# Binder mutations against a DjlA N-terminal domain protein

The target is the co-chaperone DjlA N-terminal domain-containing protein from a Gammaproteobacteria bacterium.

Target sequence: MESRSNADAIECYSFLVMFANDGLIDAAELAFCEKLALADGVVDDDERDVLRRIFSRVDPARLAPQVRDEIASFRARYGI

Starting minibinder sequence: SSEKELERELKELIKSIKKFIRELRRAKKRGDSKKRIKKIVKKVAKAVQDFFEDHDKISKKDFRKIMRQIRKVYLILQQ

Predicted complex (target, then binder):
């Protein structure tokens, strides 16, 4: 069985969308990063590390409440 | 088969990203607005998103082909 990690894809995608959105990520973009991280049903350590870096860069005061809440929920569920 | 369909869609994705990279390079050389540059970058992000929404699993070889192109966009934006 072949293990798959999307850490590089998450990092590159998030960089592109955050560049286009002035350092922000919207709900649909966040959902896609979550989908990439969960492609095999688990968030691996490399994906976790990338997501930690991404989430540390966004200013929670600038995020829509829905996005902020989903980030917190996702981090809690998967130990990010 | 779904494998042949994946191969065709991957070729089209790579072709599209290469087109957007050329568009991005020209826009940077011309000194186009930040808004224009961001629009091109969004096209790349959308193309990648659409492909992965349709394909849950791809080989590491095929994934690396995509990431090679994305890294070119990344490097252009660092300039």
């Amino acid at each position: 069985m072949e293990s798959r990690s999307n850490a590089d894809a998450i990092e590159c995608y998030s960089f592109l969308v955050m560049f286009a959105n002035d350092g922000l990520i919207d709900a649909a973009e966040l959902a896609f990063c979550e989908k990439l991280a969960l492609a095999d049903g688990v968030v691996d350590d490399d994906e976790r590390d990338v997501l930690r870096r991404i989430f540390s860069r966004v200013d929670p005061a600038r995020l829509a409440p829905q996005v902020r809440d989903e980030i917190a929920s996702f981090r809690a569920r998967y130990g990010i | 088969s779904s494998e042949k369909e994946l191969e065709r869609e991957l070729k089209e994705l790579i072709k599209s990203i290469k087109k957007f990279i050329r568009e991005l390079r020209r826009a940077k050389k011309r000194g186009d607005s930040k808004k224009r540059i961001k629009k091109i970058v969004k096209k790349v992000a959308k193309a990648v998103q659409d492909f992965f929404e349709d394909h849950d699993k791809i080989s590491k070889k095929d994934f690396r082909k995509i990431m090679r192109q994305i890294r070119k966009v990344y490097l252009i934006l660092q300039q």

All structures and binding effects here are computed predictions, with no experimental measurement behind them.

## Design 1: I37Y, F52W, E53T and L77E

On binder helix 2, I37 contacts target F19, while F52 and E53 meet target F32. On helix 3, L77 rests against target F15 and F19. Are these mutations together likely to harm binding?

Result: Yes, likely harmful. The starting design remains the parent, the best so far on which mutations are made. The variant cannot be placed reliably on the target, so its contacts offer no explanation.

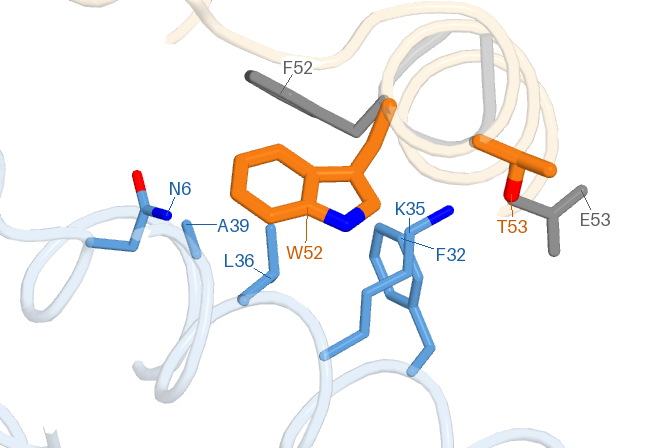
F52W and E53T overlaid on the parent's pose, with old side chains gray, new ones orange and target residues, including F32, K35 and L36, blue. Dashes in these pictures mark polar contacts in a single prediction; a bond that most other predictions lack is treated as absent in the text.

## Design 2: V73M

V73, on binder helix 3, touches target L16. How does V73M affect the thermodynamic favourability of binding?

Result: It is predicted to go up, and V73M is carried forward. M73 still meets target L16, perhaps fitting better through its longer, flexible side chain. Binder F63 gains target L36, and binder R71 and Y74 replace M67 against target C12.

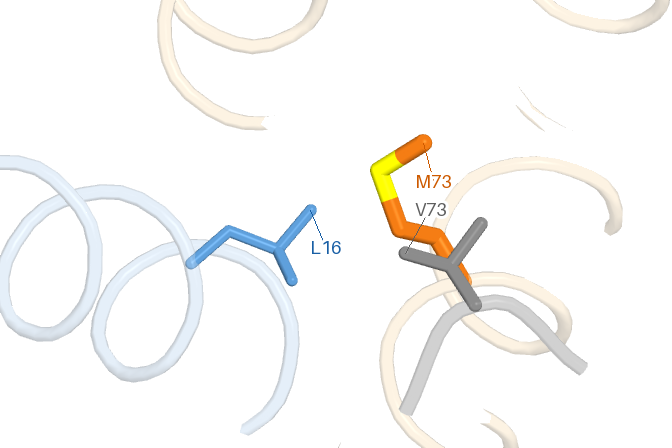
V73M beside target L16.

## Design 3: V41L, E53V, R64Y and I70M

On binder helix 2, V41 contacts target L16, F19 and A20, and E53 grazes target A28. On helix 3, R64 lies against the like-charged target R4, and I70 meets target C12 and L16. Will these mutations let the binder engage more strongly?

Result: No, far less strongly in the prediction. L41 loses target A20, M70 trades target C12 for Y13, Y64 skims target S5 and N6, and V53 has no lasting contact. Binder K42 also loses its hydrogen bond to target N21. Altered packing may be responsible, but no mutation can be singled out.

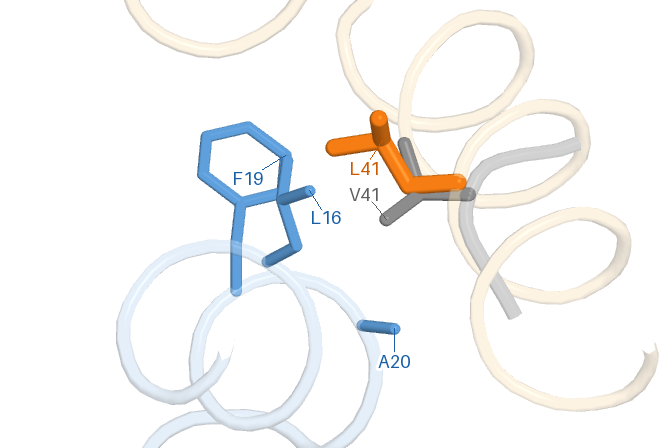
V41L with target L16, F19 and A20.

## Design 4: K38V, D56E, R64L and L77V

K38, on binder helix 2, contacts target F19 and A20 and forms a salt bridge with D22. Binder loop residue D56 pairs with target K35. Binder R64 meets target R4, and binder L77 meets target F15 and F19. True or false: this variant would outperform the parent in binding.

Result: False, it is predicted to underperform. V38 and V77 keep their nonpolar partners, while L64 leaves the target. The salt bridges to target D22 and K35 disappear, as does the hydrogen bond to N21. These losses may outweigh any relief from repulsion near target R4.

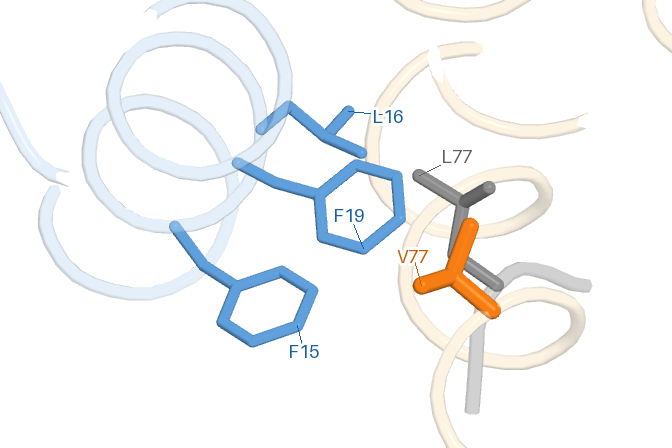
L77V with target F15, L16 and F19.

## Design 5: K42N

K42, on binder helix 2, lies against target A20 and hydrogen-bonds to target N21. Would K42N likely compromise the binder's hold?

Result: Yes, the predicted hold is much weaker. N42 keeps target A20 but loses the hydrogen bond, probably because asparagine lacks lysine's reach.

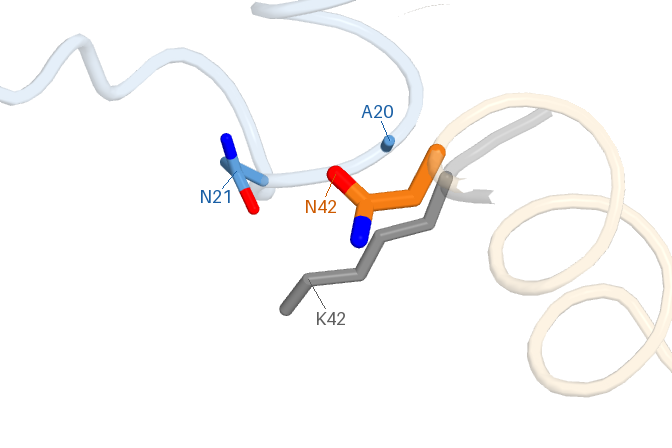
K42N beside target A20 and N21.

## Design 6: K42F

The same binder lysine, touching target A20 and N21, now becomes aromatic. Which better describes K42F: a stronger binder than the parent, or a weaker one?

Result: A weaker one, as modelled. F42 retains target A20, but its ring cannot supply the hydrogen bond to target N21. Its larger nonpolar surface may explain why it costs less than asparagine.

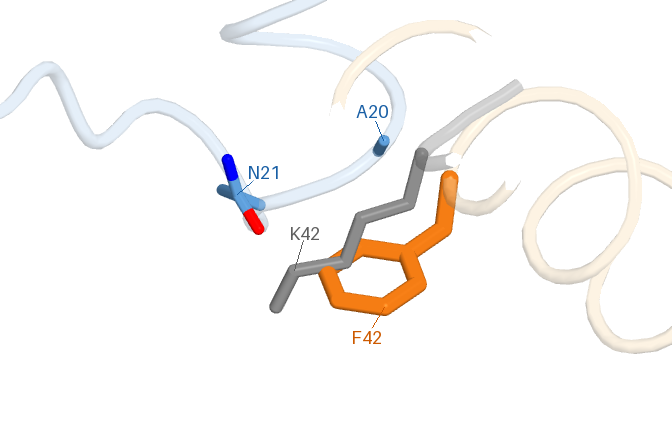
K42F beside target A20 and N21.

## Design 7: F52M

F52, on binder helix 2, sits against target F32. Is F52M likely to harm binding?

Result: No, it is predicted to be neutral, and the parent keeps F52. M52 still contacts target F32, although binder V41 loses target A20. Nonpolar bulk appears to suffice here without an aromatic ring.

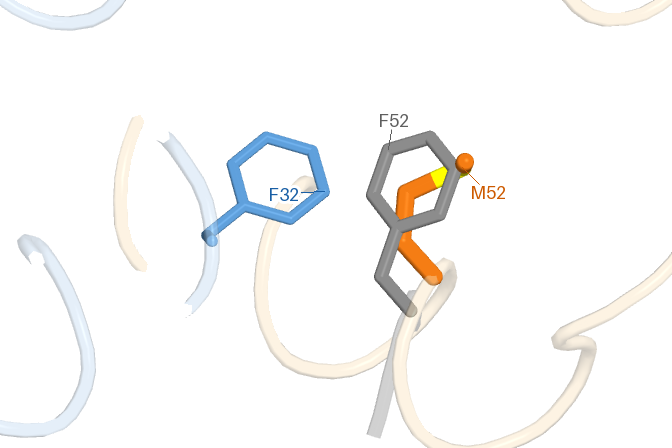
F52M beside target F32.

## Design 8: Q49V

In the parent, Q49 on binder helix 2 only brushes target Y13, A28 and E29. How does Q49V affect the thermodynamic favourability of binding?

Result: It goes up in the prediction, and Q49V joins the parent. V49 settles against target Y13, A28, E29 and F32. Binder A45 and V48 also gain contact with target Y13, including a hydrogen bond from the A45 backbone. A compact nonpolar side chain probably lets this helix sit more snugly.

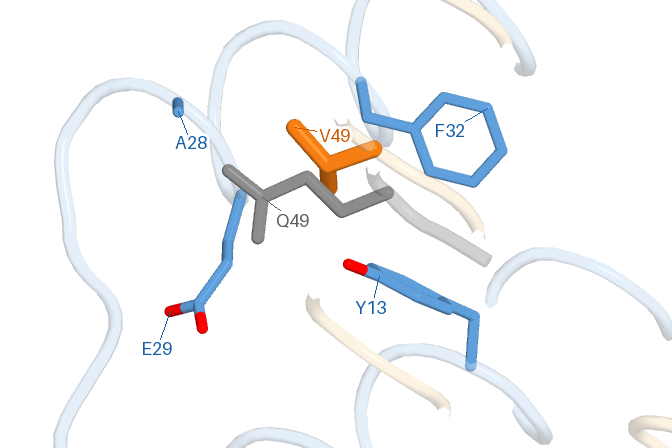
Q49V among target Y13, A28, E29 and F32.

## Design 9: L77H

L77, near the end of binder helix 3, contacts target F15 and F19. Will L77H let the binder engage more strongly?

Result: No, it is expected to engage far less strongly. H77 keeps only target F19, the binder shifts, and helix 2 loses contacts with target Y13 and A20. Polar histidine seems poorly suited to this oily patch.

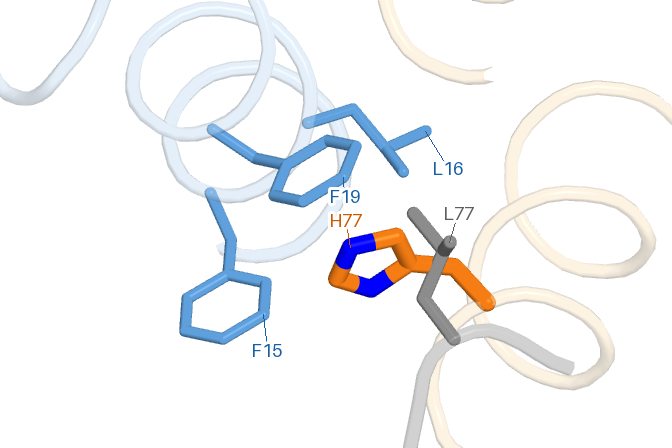
L77H with target F15, L16 and F19.

## Design 10: I21V, I70L, R71F and L77I

I21, on binder helix 1, has no stable target contact. On helix 3, I70 meets target C12 and L16, R71 touches target C12 and forms a salt bridge with target D8, and L77 meets target F15 and F19. True or false: this variant would outperform the parent in binding.

Result: True, it is predicted to do so, and it becomes the parent. V21 stays off the interface, L70 keeps target L16, F71 grazes target C12, and I77 keeps target F15 and F19. Binder M67 replaces Y74 against target C12. Better nonpolar fit may outweigh the lost salt bridge, but this design cannot apportion the credit.

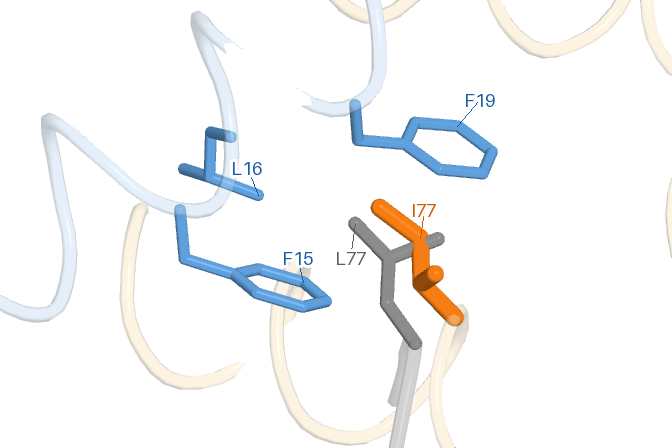
L77I with target F15, L16 and F19.

## Design 11: A45L

A45, on binder helix 2, touches target Y13 and hydrogen-bonds to it through the backbone. Would A45L likely compromise the binder's hold?

Result: Yes, severely, according to the prediction. L45 reaches target Y13, L16 and V17, but the backbone bond disappears, along with salt bridges from binder K42 to target D26 and E29. The extra bulk probably wedges the helix away.

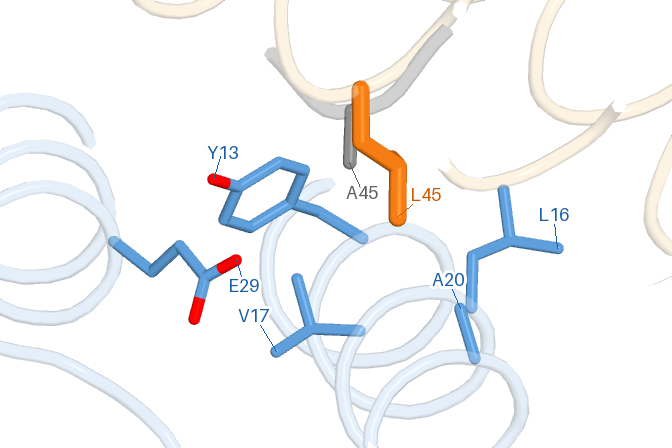
A45L with target Y13, L16, V17, A20 and E29.

## Design 12: K42R

In the current parent, binder K42 hydrogen-bonds to target N21 and forms salt bridges with target D26 and E29. Is K42R better described as a stronger binder than the parent, or a weaker one?

Result: A much weaker one, as computed. R42 merely skims target A20 and N21 and makes none of those polar bonds. Positive charge alone seems insufficient, perhaps because arginine's broad tip fits poorly.

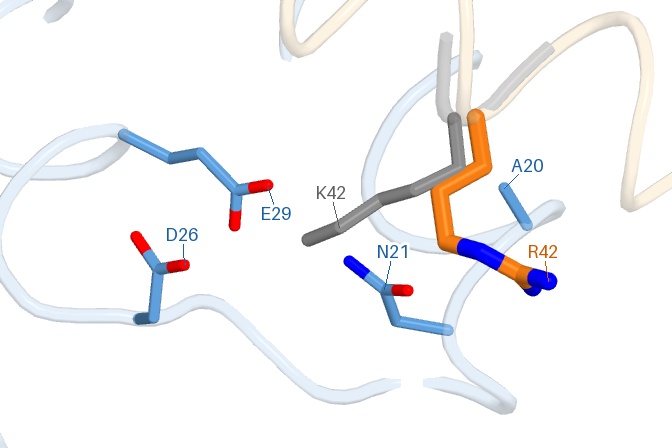
K42R with target A20, N21, D26 and E29.

## Design 13: Q78K

Q78, at the end of binder helix 3, lightly touches target F15. Is Q78K likely to harm binding?

Result: No, the predicted effect is neutral, and Q78 stays. K78 makes fuller contact with target F15, and binder Y74 regains target C12, while binder V49 loses target E29. This peripheral position may simply contribute little.

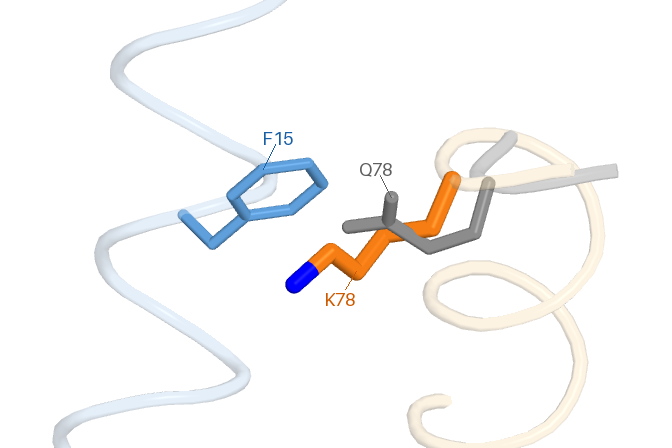
Q78K beside target F15.

## Design 14: V48A

V48, on binder helix 2, nestles against target Y13 and F32. How does V48A affect the thermodynamic favourability of binding?

Result: It is predicted to go down sharply. A48 makes no lasting target contact, presumably because a lone methyl group cannot reach the aromatic rings.

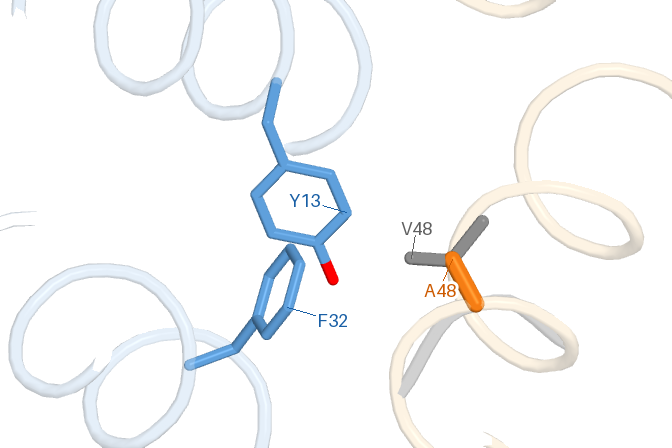
V48A beside target Y13 and F32.

## Design 15: F71R

F71, on binder helix 3, has only glancing contact with target C12. Will restoring the original arginine let the binder engage more strongly?

Result: No, less strongly in the model. R71 brushes target D8, A9 and C12 without recovering its earlier salt bridge. This reversal suggests that F71 helps the current parent, though its sparse contacts do not explain why.

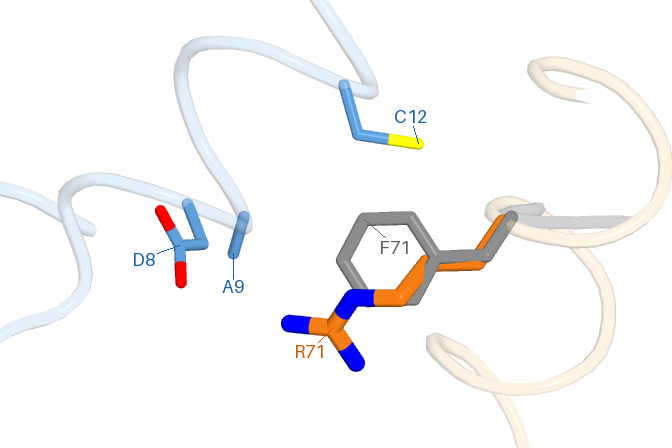
F71R with target D8, A9 and C12.

## Design 16: K42L

Binder K42, partner of target N21, D26 and E29, becomes a branched nonpolar residue. True or false: K42L would outperform the parent in binding.

Result: False, it is predicted to underperform by a wide margin. No reliable bound arrangement emerges. A plausible cause is that leucine's side chain can form neither hydrogen bonds nor salt bridges.

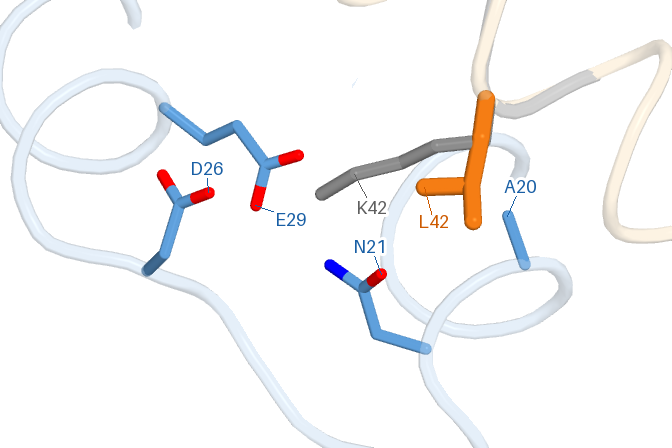
K42L overlaid on the parent's pose, with target A20, N21, D26 and E29.

## Design 17: V48T

Binder V48 contacts target Y13 and F32, and threonine swaps one of its methyl groups for a hydroxyl. Would V48T likely compromise the binder's hold?

Result: Yes, the hold is expected to weaken. T48 still meets the rings, but binder K42 loses its salt bridge to target D26. Preserving valine's shape probably makes threonine less costly than alanine, while the hydroxyl may be unwelcome in this nonpolar setting.

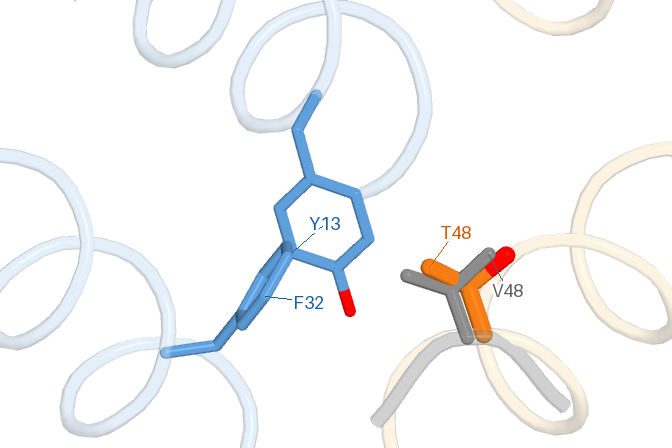
V48T beside target Y13 and F32.

## Design 18: A45P

Binder A45 sits mid-helix, touching target Y13 and bonding to it through the backbone. Which better describes A45P: a stronger binder than the parent, or a weaker one?

Result: A weaker one, by prediction. P45 keeps those interactions and adds target L16 and V17. However, binder K42 loses its salt bridges, and binder F52 loses a backbone hydrogen bond to target K35. Proline may distort the helix enough to disturb contacts on either side.

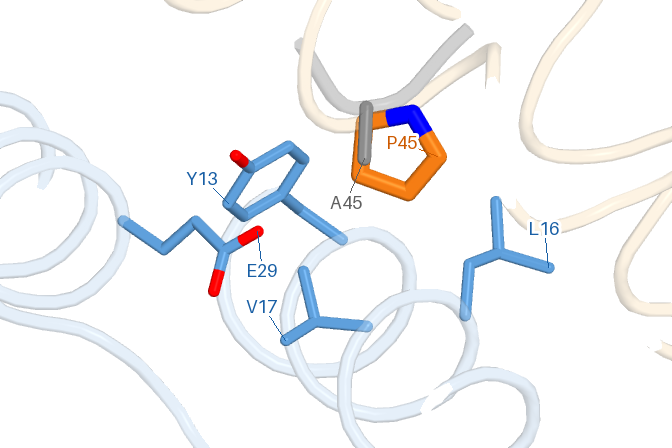
A45P with target Y13, L16, V17 and E29.

## Design 19: K38I

K38, on binder helix 2, lies along target F19 and A20 and forms a salt bridge with target D22. Is K38I likely to harm binding?

Result: Yes, it is predicted to be very harmful. I38 keeps the nonpolar contacts but loses the salt bridge, and binder K42 loses its bonds to target N21, D26 and E29. New packing elsewhere does not compensate, suggesting that K38 helps anchor this polar region.

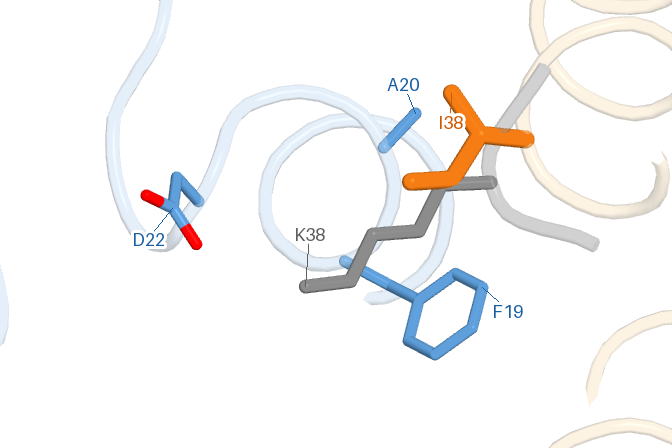
K38I with target F19, A20 and D22.

## The final design and what the target wants

Design 10 is the best overall, carrying I21V, Q49V, I70L, R71F, V73M and L77I. It is predicted to bind far better than the start, and its interface is modelled with confidence.

Final sequence: SSEKELERELKELIKSIKKFVRELRRAKKRGDSKKRIKKIVKKVAKAVVDFFEDHDKISKKDFRKIMRQLFKMYLIIQQ

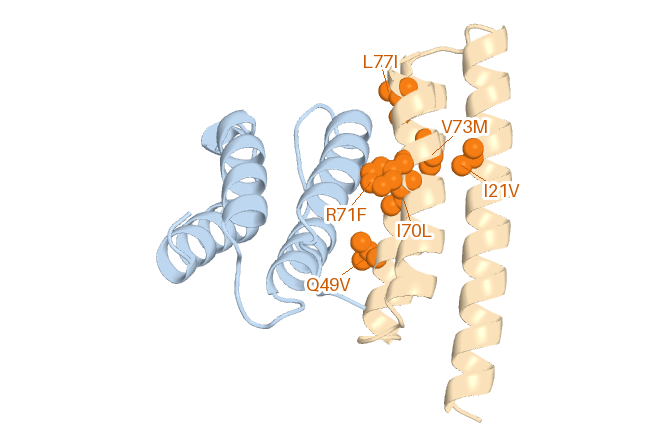
The final complex, with the target pale blue, the binder pale orange and side chains that differ from the start as orange spheres.

The predictions favour a closely fitted nonpolar interface bordered by specific charges. On binder helix 2, they favour lysine at 38 for target D22 and at 42 for target N21, D26 and E29. They prefer small alanine at 45 against target Y13, and valines at 48 and 49 around target Y13 and F32. Binder position 52 accepts phenylalanine or methionine. Binder I37, V41 and D56 also make contacts, but are changed only in combinations.

On binder helix 3, the predictions favour methionine at 73 against target L16, phenylalanine over arginine at 71, and leucine or isoleucine at 77 against target F15 and F19. Binder F63, M67, L70 and Y74 complete the nonpolar face.

The predictions argue against replacing either binder lysine, even with arginine at 42, putting bulk or proline at 45, shrinking 48, or adding polarity at 48 or 77. Extra nonpolar contact appears to be a poor trade when it costs the lysines their polar partners.